# Reading a nanobody interface with zebrafish WDR83

The target is WD repeat domain-containing protein 83 (wdr83) from the zebrafish, Danio rerio. The site is made mostly of loops, with a few strand residues, and mixes charged, polar and hydrophobic side chains.

Target sequence: MAFPQPRPQAPQLPQHLWRTVDCQQGAVRAVRFNADGNYLLTCGSDKSLKLWSVSRGTLLKTYSGHGYEVLDADGSYDNSQLCSCSSDKTVILWDVASGQVTRKLRGHAGKVNCVQFNEEATVMLSGSIDGTVRCWDTRSRRMEPIQILDESQDGISSLKVSEHELLTGSVDGRVRRYDLRMGQLQVDYIGSPITCVCFSRDGQCTLSSSLDSTVRLLDKSTGEMLGEYSGHVNKGYKLDCCLTDKDTHVLSCSEDGHVYYWDLVEGSLTLKLPVGKAVVQSLSFHPTEPRLLTSMEGRVQVWGAEPEDAAENES

Starting nanobody: QVQLVETGGGLVQPGGSLRLSCTASGFTFAMYFMNWVRQAPGKGLEWLSGISTLHVYTYYADSVKGRFTISRDNAKNTLYLQMNSLQPDDTAVYFCARLPDEWDQFSGYFDYWGQGTQVTVSS

Structure prediction before any mutation:
Amino acid sequence: MAFPQPRPQAPQLPQHLWRTVDCQQGAVRAVRFNADGNYLLTCGSDKSLKLWSVSRGTLLKTYSGHGYEVLDADGSYDNSQLCSCSSDKTVILWDVASGQVTRKLRGHAGKVNCVQFNEEATVMLSGSIDGTVRCWDTRSRRMEPIQILDESQDGISSLKVSEHELLTGSVDGRVRRYDLRMGQLQVDYIGSPITCVCFSRDGQCTLSSSLDSTVRLLDKSTGEMLGEYSGHVNKGYKLDCCLTDKDTHVLSCSEDGHVYYWDLVEGSLTLKLPVGKAVVQSLSFHPTEPRLLTSMEGRVQVWGAEPEDAAENES
Amino acid sequence: QVQLVETGGGLVQPGGSLRLSCTASGFTFAMYFMNWVRQAPGKGLEWLSGISTLHVYTYYADSVKGRFTISRDNAKNTLYLQMNSLQPDDTAVYFCARLPDEWDQFSGYFDYWGQGTQVTVSS
Repeated sequence: MAFPQPRPQAPQLPQHLWRTVDCQQGAVRAVRFNADGNYLLTCGSDKSLKLWSVSRGTLLKTYSGHGYEVLDADGSYDNSQLCSCSSDKTVILWDVASGQVTRKLRGHAGKVNCVQFNEEATVMLSGSIDGTVRCWDTRSRRMEPIQILDESQDGISSLKVSEHELLTGSVDGRVRRYDLRMGQLQVDYIGSPITCVCFSRDGQCTLSSSLDSTVRLLDKSTGEMLGEYSGHVNKGYKLDCCLTDKDTHVLSCSEDGHVYYWDLVEGSLTLKLPVGKAVVQSLSFHPTEPRLLTSMEGRVQVWGAEPEDAAENES
Repeated sequence: QVQLVETGGGLVQPGGSLRLSCTASGFTFAMYFMNWVRQAPGKGLEWLSGISTLHVYTYYADSVKGRFTISRDNAKNTLYLQMNSLQPDDTAVYFCARLPDEWDQFSGYFDYWGQGTQVTVSS
């Protein structure tokens, strides 16, 4: 007796390799879609940031100016600016078109692990091993942060911005959500060093990954744990987690060379995607389409929900 | 110049306790995870414990969990290891080591080491 093939699942989850990019940047510490999903950023241990076309798989520009490894990056909504952060303790604001450094921001006492623009690209937020989040005005010529958040009791590993809210993850085992408009702070205790945080697409939940090899989904307003996802390996690396474009599945990188997919509601493992035989360090999910970026060592791969030949024939 | 200097070793009877210290200089101590590693006579290096920059996160090898406690005082640039319930197989040279990348804990690569302090557990 044969069950029907679950054909609709294949178009909804990126599991088909479309492209492999050898970035020539040493280890790629982070891979990120830009805001519209048409470009990707690669953060190199060779001190470079690179911008690529997702559809063509071609290098568009290299940004050089950091003194050590680039650890994270983000693109502004209008594709005019990039920001990046590095082990050199700086945050850089770049002009995309010229490739020139607009600002090189100092002040963090240690490595800067994460950086992101707010939605309007009027502010950059950076998080550091020094335990602070710093807010930088992108429009001002001032080189001082406009705000320093020092609530964390250990290093900052990850941050995400949505509307007026800032979500941070810390080595102190806590996820913090700041209401930047009202000056309020909510703290959720996870109990193990946090490696990545993000909001659900509908804005009602937060997701966190931690060094106890567990990803957790919490209700944003109450802090109640709604889901817990395990089976992957996250014991000593800053691995990424995320939600799919439609909030149907939870994803996590893993030290075993796979990306894990769990059903959000049921919590069951749906897919264990073999990326390779080394640590899958970073991932990024397309803002609106079932498309995934992965990085493993110096290689970035683009994954789609259907084989690329079939996708090209249908477009 | 990065320098790590261990003190506090010595001879102790089985079941006894010792507190090791490691004084750091030449770098911003508070910005690095710090570790203790030991080497028993004729054996390889054994990682024992690590501690985060602001000390909230501590982690231990199974062989010492519950008996050893790592701590740090960033104002004094000093790392500590409190060792309790010592047994003869804890006899080793104990090293203080700096972890250059807190997100690469399994590589086993520490970029700076102290010269070590001898701990001998004998009746």

Residues are numbered sequentially along each chain, not by an antibody scheme. All structures and outcomes here are computed predictions, and none has been tested experimentally. Each mutant is made from, and compared with, the best design so far.

## 1. Tryptophan 103 to histidine

Problem: In the binder's CDR3 loop, Trp103 rests against target Ser157, Val171, Thr195, Leu211, Tyr237 and Lys238. Can histidine's ring do the same job?

Solution: The modelled interface deteriorates sharply, and the binder can no longer be placed reliably. Histidine is probably too small and polar to cover this surface.

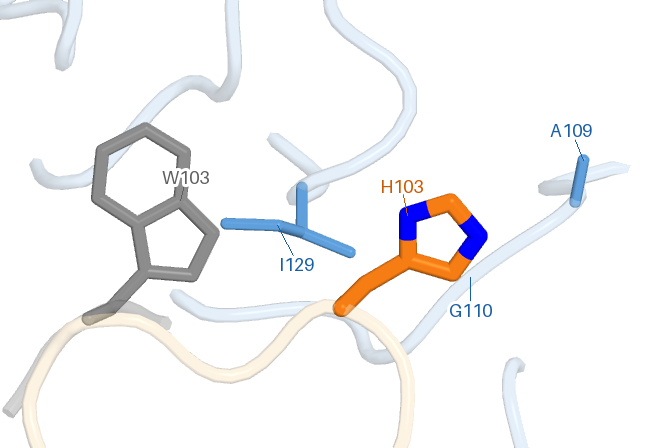
Tryptophan 103 (gray) to histidine (orange), with the old binder laid onto the new pose and target Ala109, Gly110 and Ile129 in blue. Dashes in these pictures mark polar contacts in a single prediction; the text follows the consensus of the predictions, so the two can differ.

## 2. Tryptophan 103 to threonine

Problem: What if the same tryptophan, spanning target Val171, Leu211 and their neighbours, becomes a small, branched threonine?

Solution: This is predicted to be very damaging, and no dependable pose emerges. Both replacements suggest a need for tryptophan's broad ring, so Trp103 stays.

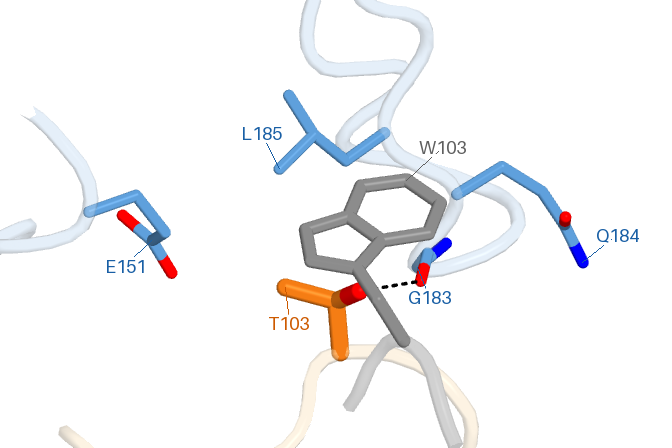
Tryptophan 103 to threonine, with the old binder laid onto the new pose and target Glu151, Gly183, Gln184 and Leu185 shown.

## 3. Valine 56 to threonine

Problem: Val56 in CDR2 touches target Gln153, Asp154 and Asp172, and its backbone hydrogen bonds to Asp154. What follows when threonine swaps one methyl for a hydroxyl?

Solution: The change is predicted to strengthen binding greatly and is carried forward. Thr56 keeps those contacts and adds a side-chain hydrogen bond to Asp154. Elsewhere, binder Tyr57 reaches target Leu211, and binder Glu102 hydrogen bonds to target Asn113. The likely advantage is a donor for an acidic patch, delivered in almost the same shape.

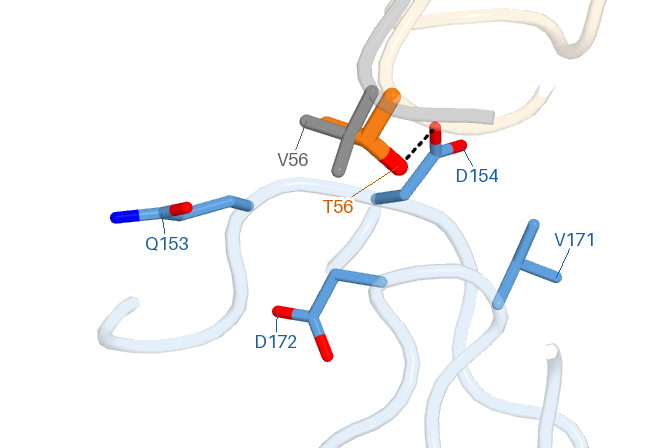
Valine 56 to threonine, with target Gln153, Asp154, Val171 and Asp172.

## 4. Proline 100 to arginine

Problem: Pro100 in CDR3 only grazes target Lys111. How does a long, positive arginine fare here?

Solution: It is predicted to impair binding, so proline remains. The backbone of Arg100 hydrogen bonds to Lys111, but its charge lies near target Arg29. Binder Asp101 also approaches the like-charged target Glu69, and the contacts just gained by Tyr57 and Glu102 disappear. Repulsion is a plausible cause, as is losing proline's stiffness.

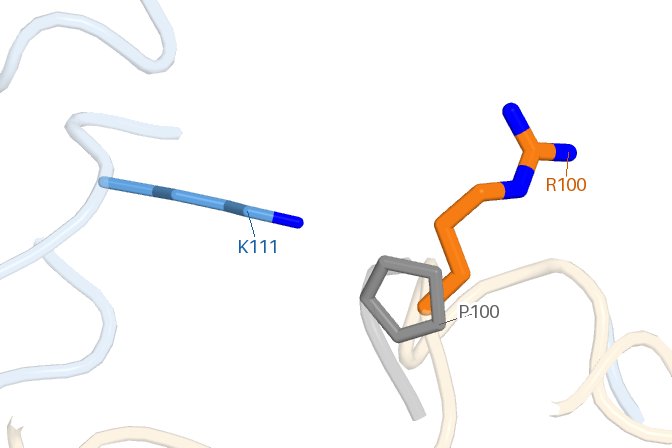
Proline 100 to arginine, with target Lys111.

## 5. Glutamine 105 to tyrosine

Problem: Gln105 in CDR3 lies against target Gly236. What does an aromatic ring do in its place?

Solution: Predicted binding weakens greatly, and the mutant is set aside. Tyr105 touches both Gly236 and Tyr237, but contacts shift elsewhere: among other differences, binder Tyr57 loses target Val171 and Leu211, and binder Glu102 loses target Asn113. Accommodating the rigid ring may displace the rest of the binder.

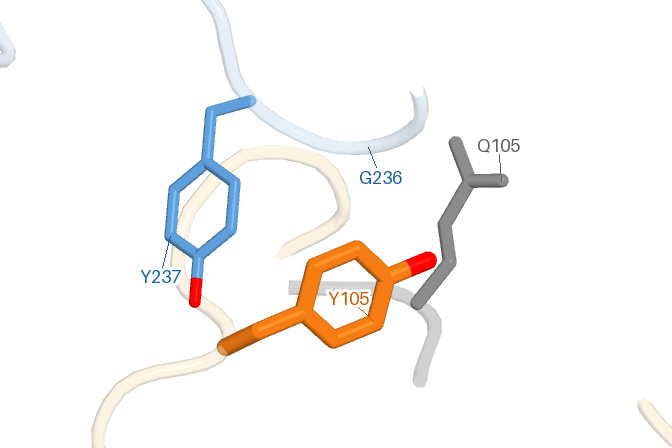
Glutamine 105 to tyrosine, with the old binder laid onto the new pose and target Gly236 and Tyr237 shown.

## 6. Threonine 53 to alanine and glutamine 105 to methionine

Problem: Thr53 in CDR2 touches target Ile129 and hydrogen bonds to Asp154, while binder Gln105 meets target Gly236. What happens when both become nonpolar?

Solution: The modelled interface improves, and both changes are kept. Ala53 retains Ile129 but gives up the hydrogen bond, and binder Tyr57 loses target Val171. Met105 contacts target Leu211 and Gly236, forming a backbone-to-backbone hydrogen bond with the latter. Flexible methionine may fit where tyrosine does not, though neither change can be credited alone.

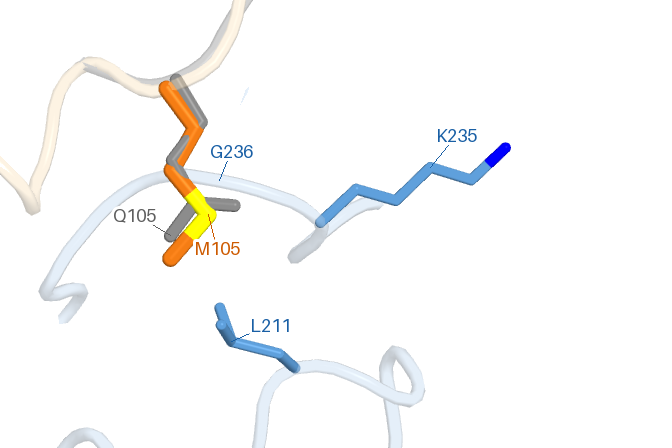
Glutamine 105 to methionine, with target Leu211, Lys235 and Gly236.

## 7. Tyrosine 57 to histidine

Problem: Tyr57 in CDR2 leans on target Pro193. Can histidine stand in for it?

Solution: The substitution is predicted to impair binding severely, leaving the binder's placement uncertain. Aromatic rings often stack well on proline, and histidine may offer too little of tyrosine's surface and reach. Tyr57 is retained.

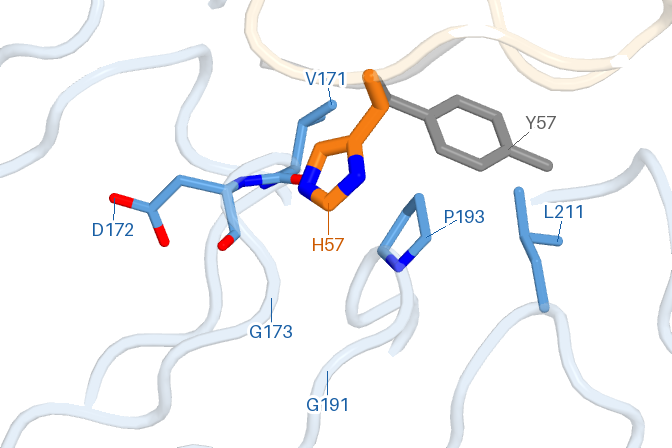
Tyrosine 57 to histidine, with target residues including Val171, Asp172, Pro193 and Leu211.

## 8. Glutamate 102 to isoleucine

Problem: Glu102 in CDR3 forms a salt bridge with target Lys111 and touches Ile129. Does a hydrophobic side chain suit this mixed neighbourhood?

Solution: Isoleucine is predicted to be highly damaging and is not kept. There is no trustworthy pose to inspect, but the loss of the charge paired with Lys111 is a reasonable explanation.

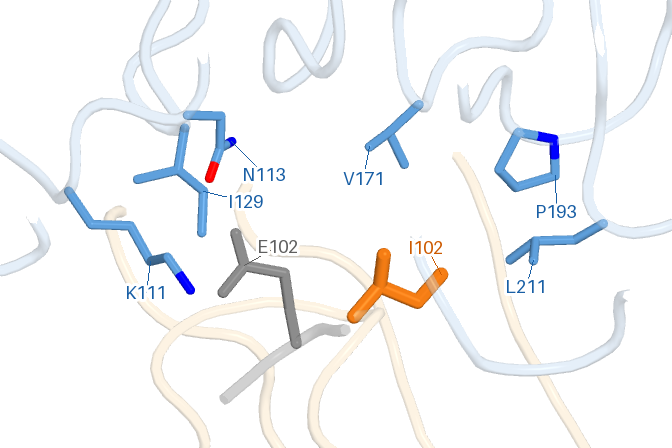
Glutamate 102 to isoleucine, with target residues including Lys111, Asn113 and Ile129.

## 9. Tyrosine 57 to phenylalanine

Problem: Phenylalanine is tyrosine without the hydroxyl. Does that difference matter for binder Tyr57, which sits against target Pro193?

Solution: The modelled interface deteriorates greatly, with no reliable arrangement of the two proteins, so tyrosine stays. Together with the histidine mutant, this suggests that the whole phenol group matters. The contacts do not explain the hydroxyl's role.

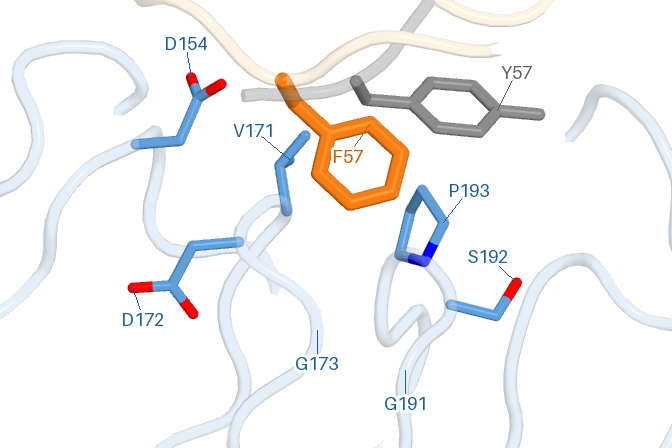
Tyrosine 57 to phenylalanine, with target residues including Val171, Asp172 and Pro193.

## 10. Alanine 53 to glutamate

Problem: Binder Ala53 touches target Ile129. What comes of a longer, negatively charged side chain?

Solution: Glutamate is predicted to weaken binding drastically, and alanine is kept. The pose is too uncertain to interpret, but the new side chain might crowd Ile129 or repel nearby target Asp154.

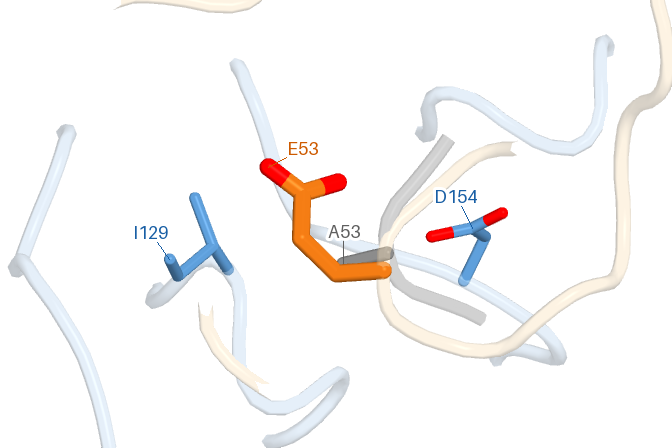
Alanine 53 to glutamate, with target Ile129 and Asp154.

## 11. Phenylalanine 33 to tryptophan and leucine 54 to glycine

Problem: Phe33 in CDR1 touches target Ile129 and Val171. Leu54 in CDR2 touches target Gln153 and Asp154, with a backbone hydrogen bond to Asp154. What if one grows while the other loses its side chain?

Solution: The pair is predicted to be advantageous and joins the best design so far. Trp33 contacts only Val171, Gly54 keeps just the backbone bond, and binder Glu102 leaves target Ile129. These contacts do not explain the gain, and the two changes' contributions cannot be separated.

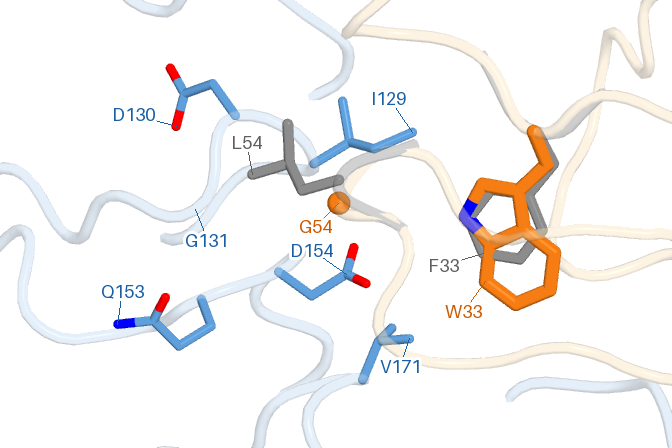
Phenylalanine 33 to tryptophan and leucine 54 to glycine, with target residues including Ile129, Gln153, Asp154 and Val171.

## 12. Glycine 54 to glutamine and threonine 56 to histidine

Problem: Binder Gly54 and Thr56 both hydrogen bond to target Asp154 through their backbones. Thr56 also bonds to it by its hydroxyl and touches Gln153 and Asp172. How do larger polar residues compare?

Solution: They are predicted to weaken binding, and neither is adopted. Gln54 and His56 hydrogen bond to the backbones of target Gly155 and Gln153, respectively, and binder Asp101 pairs with target Arg29 while nearing Glu69. However, the hydroxyl bond is gone and binder Met105 loses target Leu211, which may outweigh the additions.

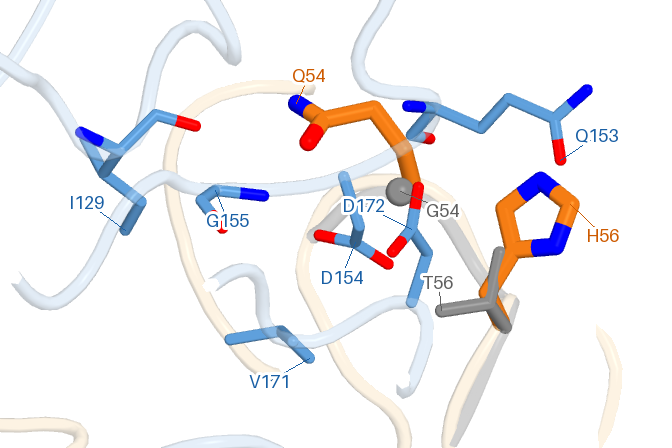
Glycine 54 to glutamine and threonine 56 to histidine, with target residues including Gln153, Asp154, Gly155 and Asp172.

## 13. Threonine 56 to asparagine

Problem: Asparagine can also donate hydrogen bonds. Can it take over from binder Thr56 at target Asp154?

Solution: The modelled interface deteriorates, so threonine stays. Asn56 keeps the packing and the backbone bond but makes no side-chain bond to Asp154, and binder Met105 again loses target Leu211. Valine, histidine and asparagine all lack that bond, suggesting that threonine's hydroxyl is particularly well placed.

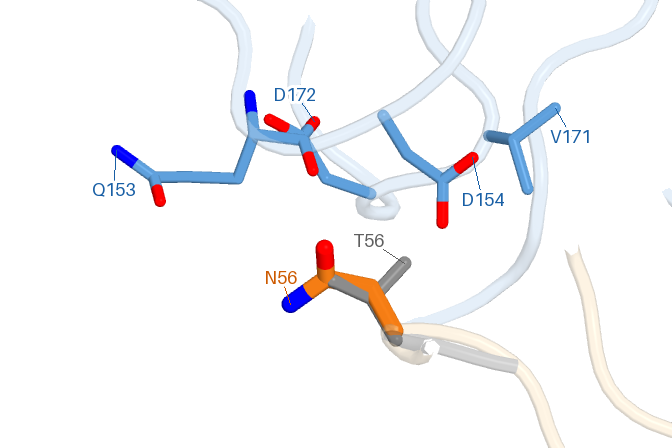
Threonine 56 to asparagine, with target Gln153, Asp154, Val171 and Asp172.

## 14. Glutamate 102 to leucine and methionine 105 to tyrosine

Problem: Binder Glu102 pairs with target Lys111, while binder Met105 touches target Leu211 and bonds to the backbone of Gly236. What do leucine and tyrosine do here together?

Solution: They are predicted to impair binding greatly and are dropped. Leu102 touches Lys111 and Ile129 without a salt bridge, and Tyr105 lies against target Arg29 instead. Binder Asp101 gains a salt bridge to Arg29, but binder Asp104 loses target Tyr237. Either change could be responsible, since each resembles an earlier damaging one.

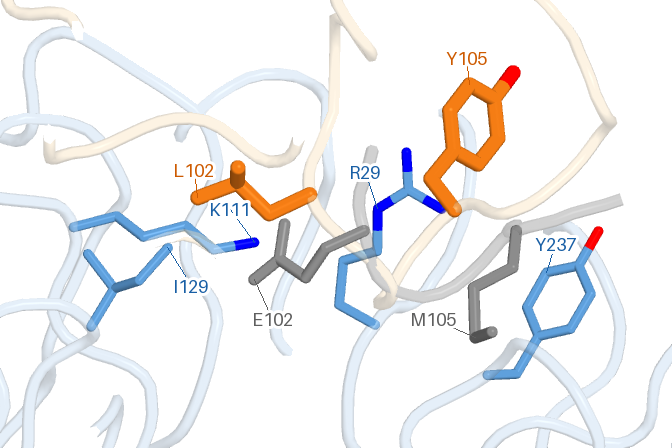
Glutamate 102 to leucine and methionine 105 to tyrosine, with the old binder laid onto the new pose and target Arg29, Lys111, Ile129 and Tyr237 shown.

## What the target wants from a binder

The best design overall is mutant 11, which carries Trp33, Ala53, Gly54, Thr56 and Met105. Its interface is modelled with confidence, and its predicted binding is far better than the start's.

Final sequence: QVQLVETGGGLVQPGGSLRLSCTASGFTFAMYWMNWVRQAPGKGLEWLSGISAGHTYTYYADSVKGRFTISRDNAKNTLYLQMNSLQPDDTAVYFCARLPDEWDMFSGYFDYWGQGTQVTVSS

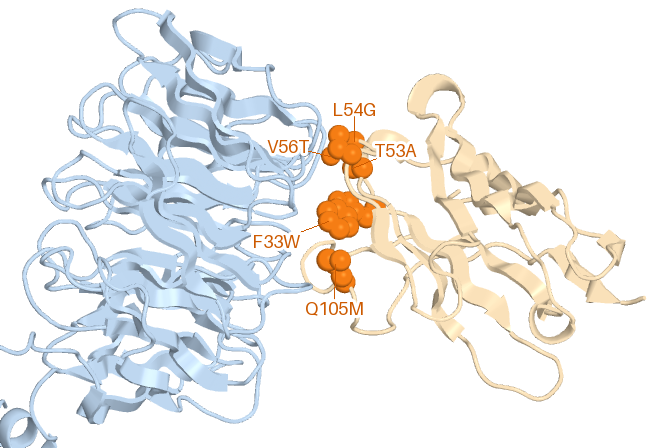
The final complex, with the target pale blue, the binder pale orange and side chains that differ from the start as orange spheres.

In CDR3, the predictions favor tryptophan at 103 across target Val171, Leu211 and Tyr237, and acidic residues facing target Lys111, with Glu102 tested directly. In CDR2, they favor threonine at 56, whose hydroxyl joins binder Ser52 and the loop's backbone in bonding to target Asp154, and tyrosine at 57 against target Pro193. Methionine at 105 with alanine at 53, and tryptophan at 33 with glycine at 54, are supported only as pairs.

The predictions argue against shrinking Trp103, replacing Tyr57 with phenylalanine or histidine, making 102 hydrophobic, or placing arginine at 100, glutamate at 53, tyrosine at 105 or a larger polar residue at 56. Judge any new contact alongside what the rest of the interface loses.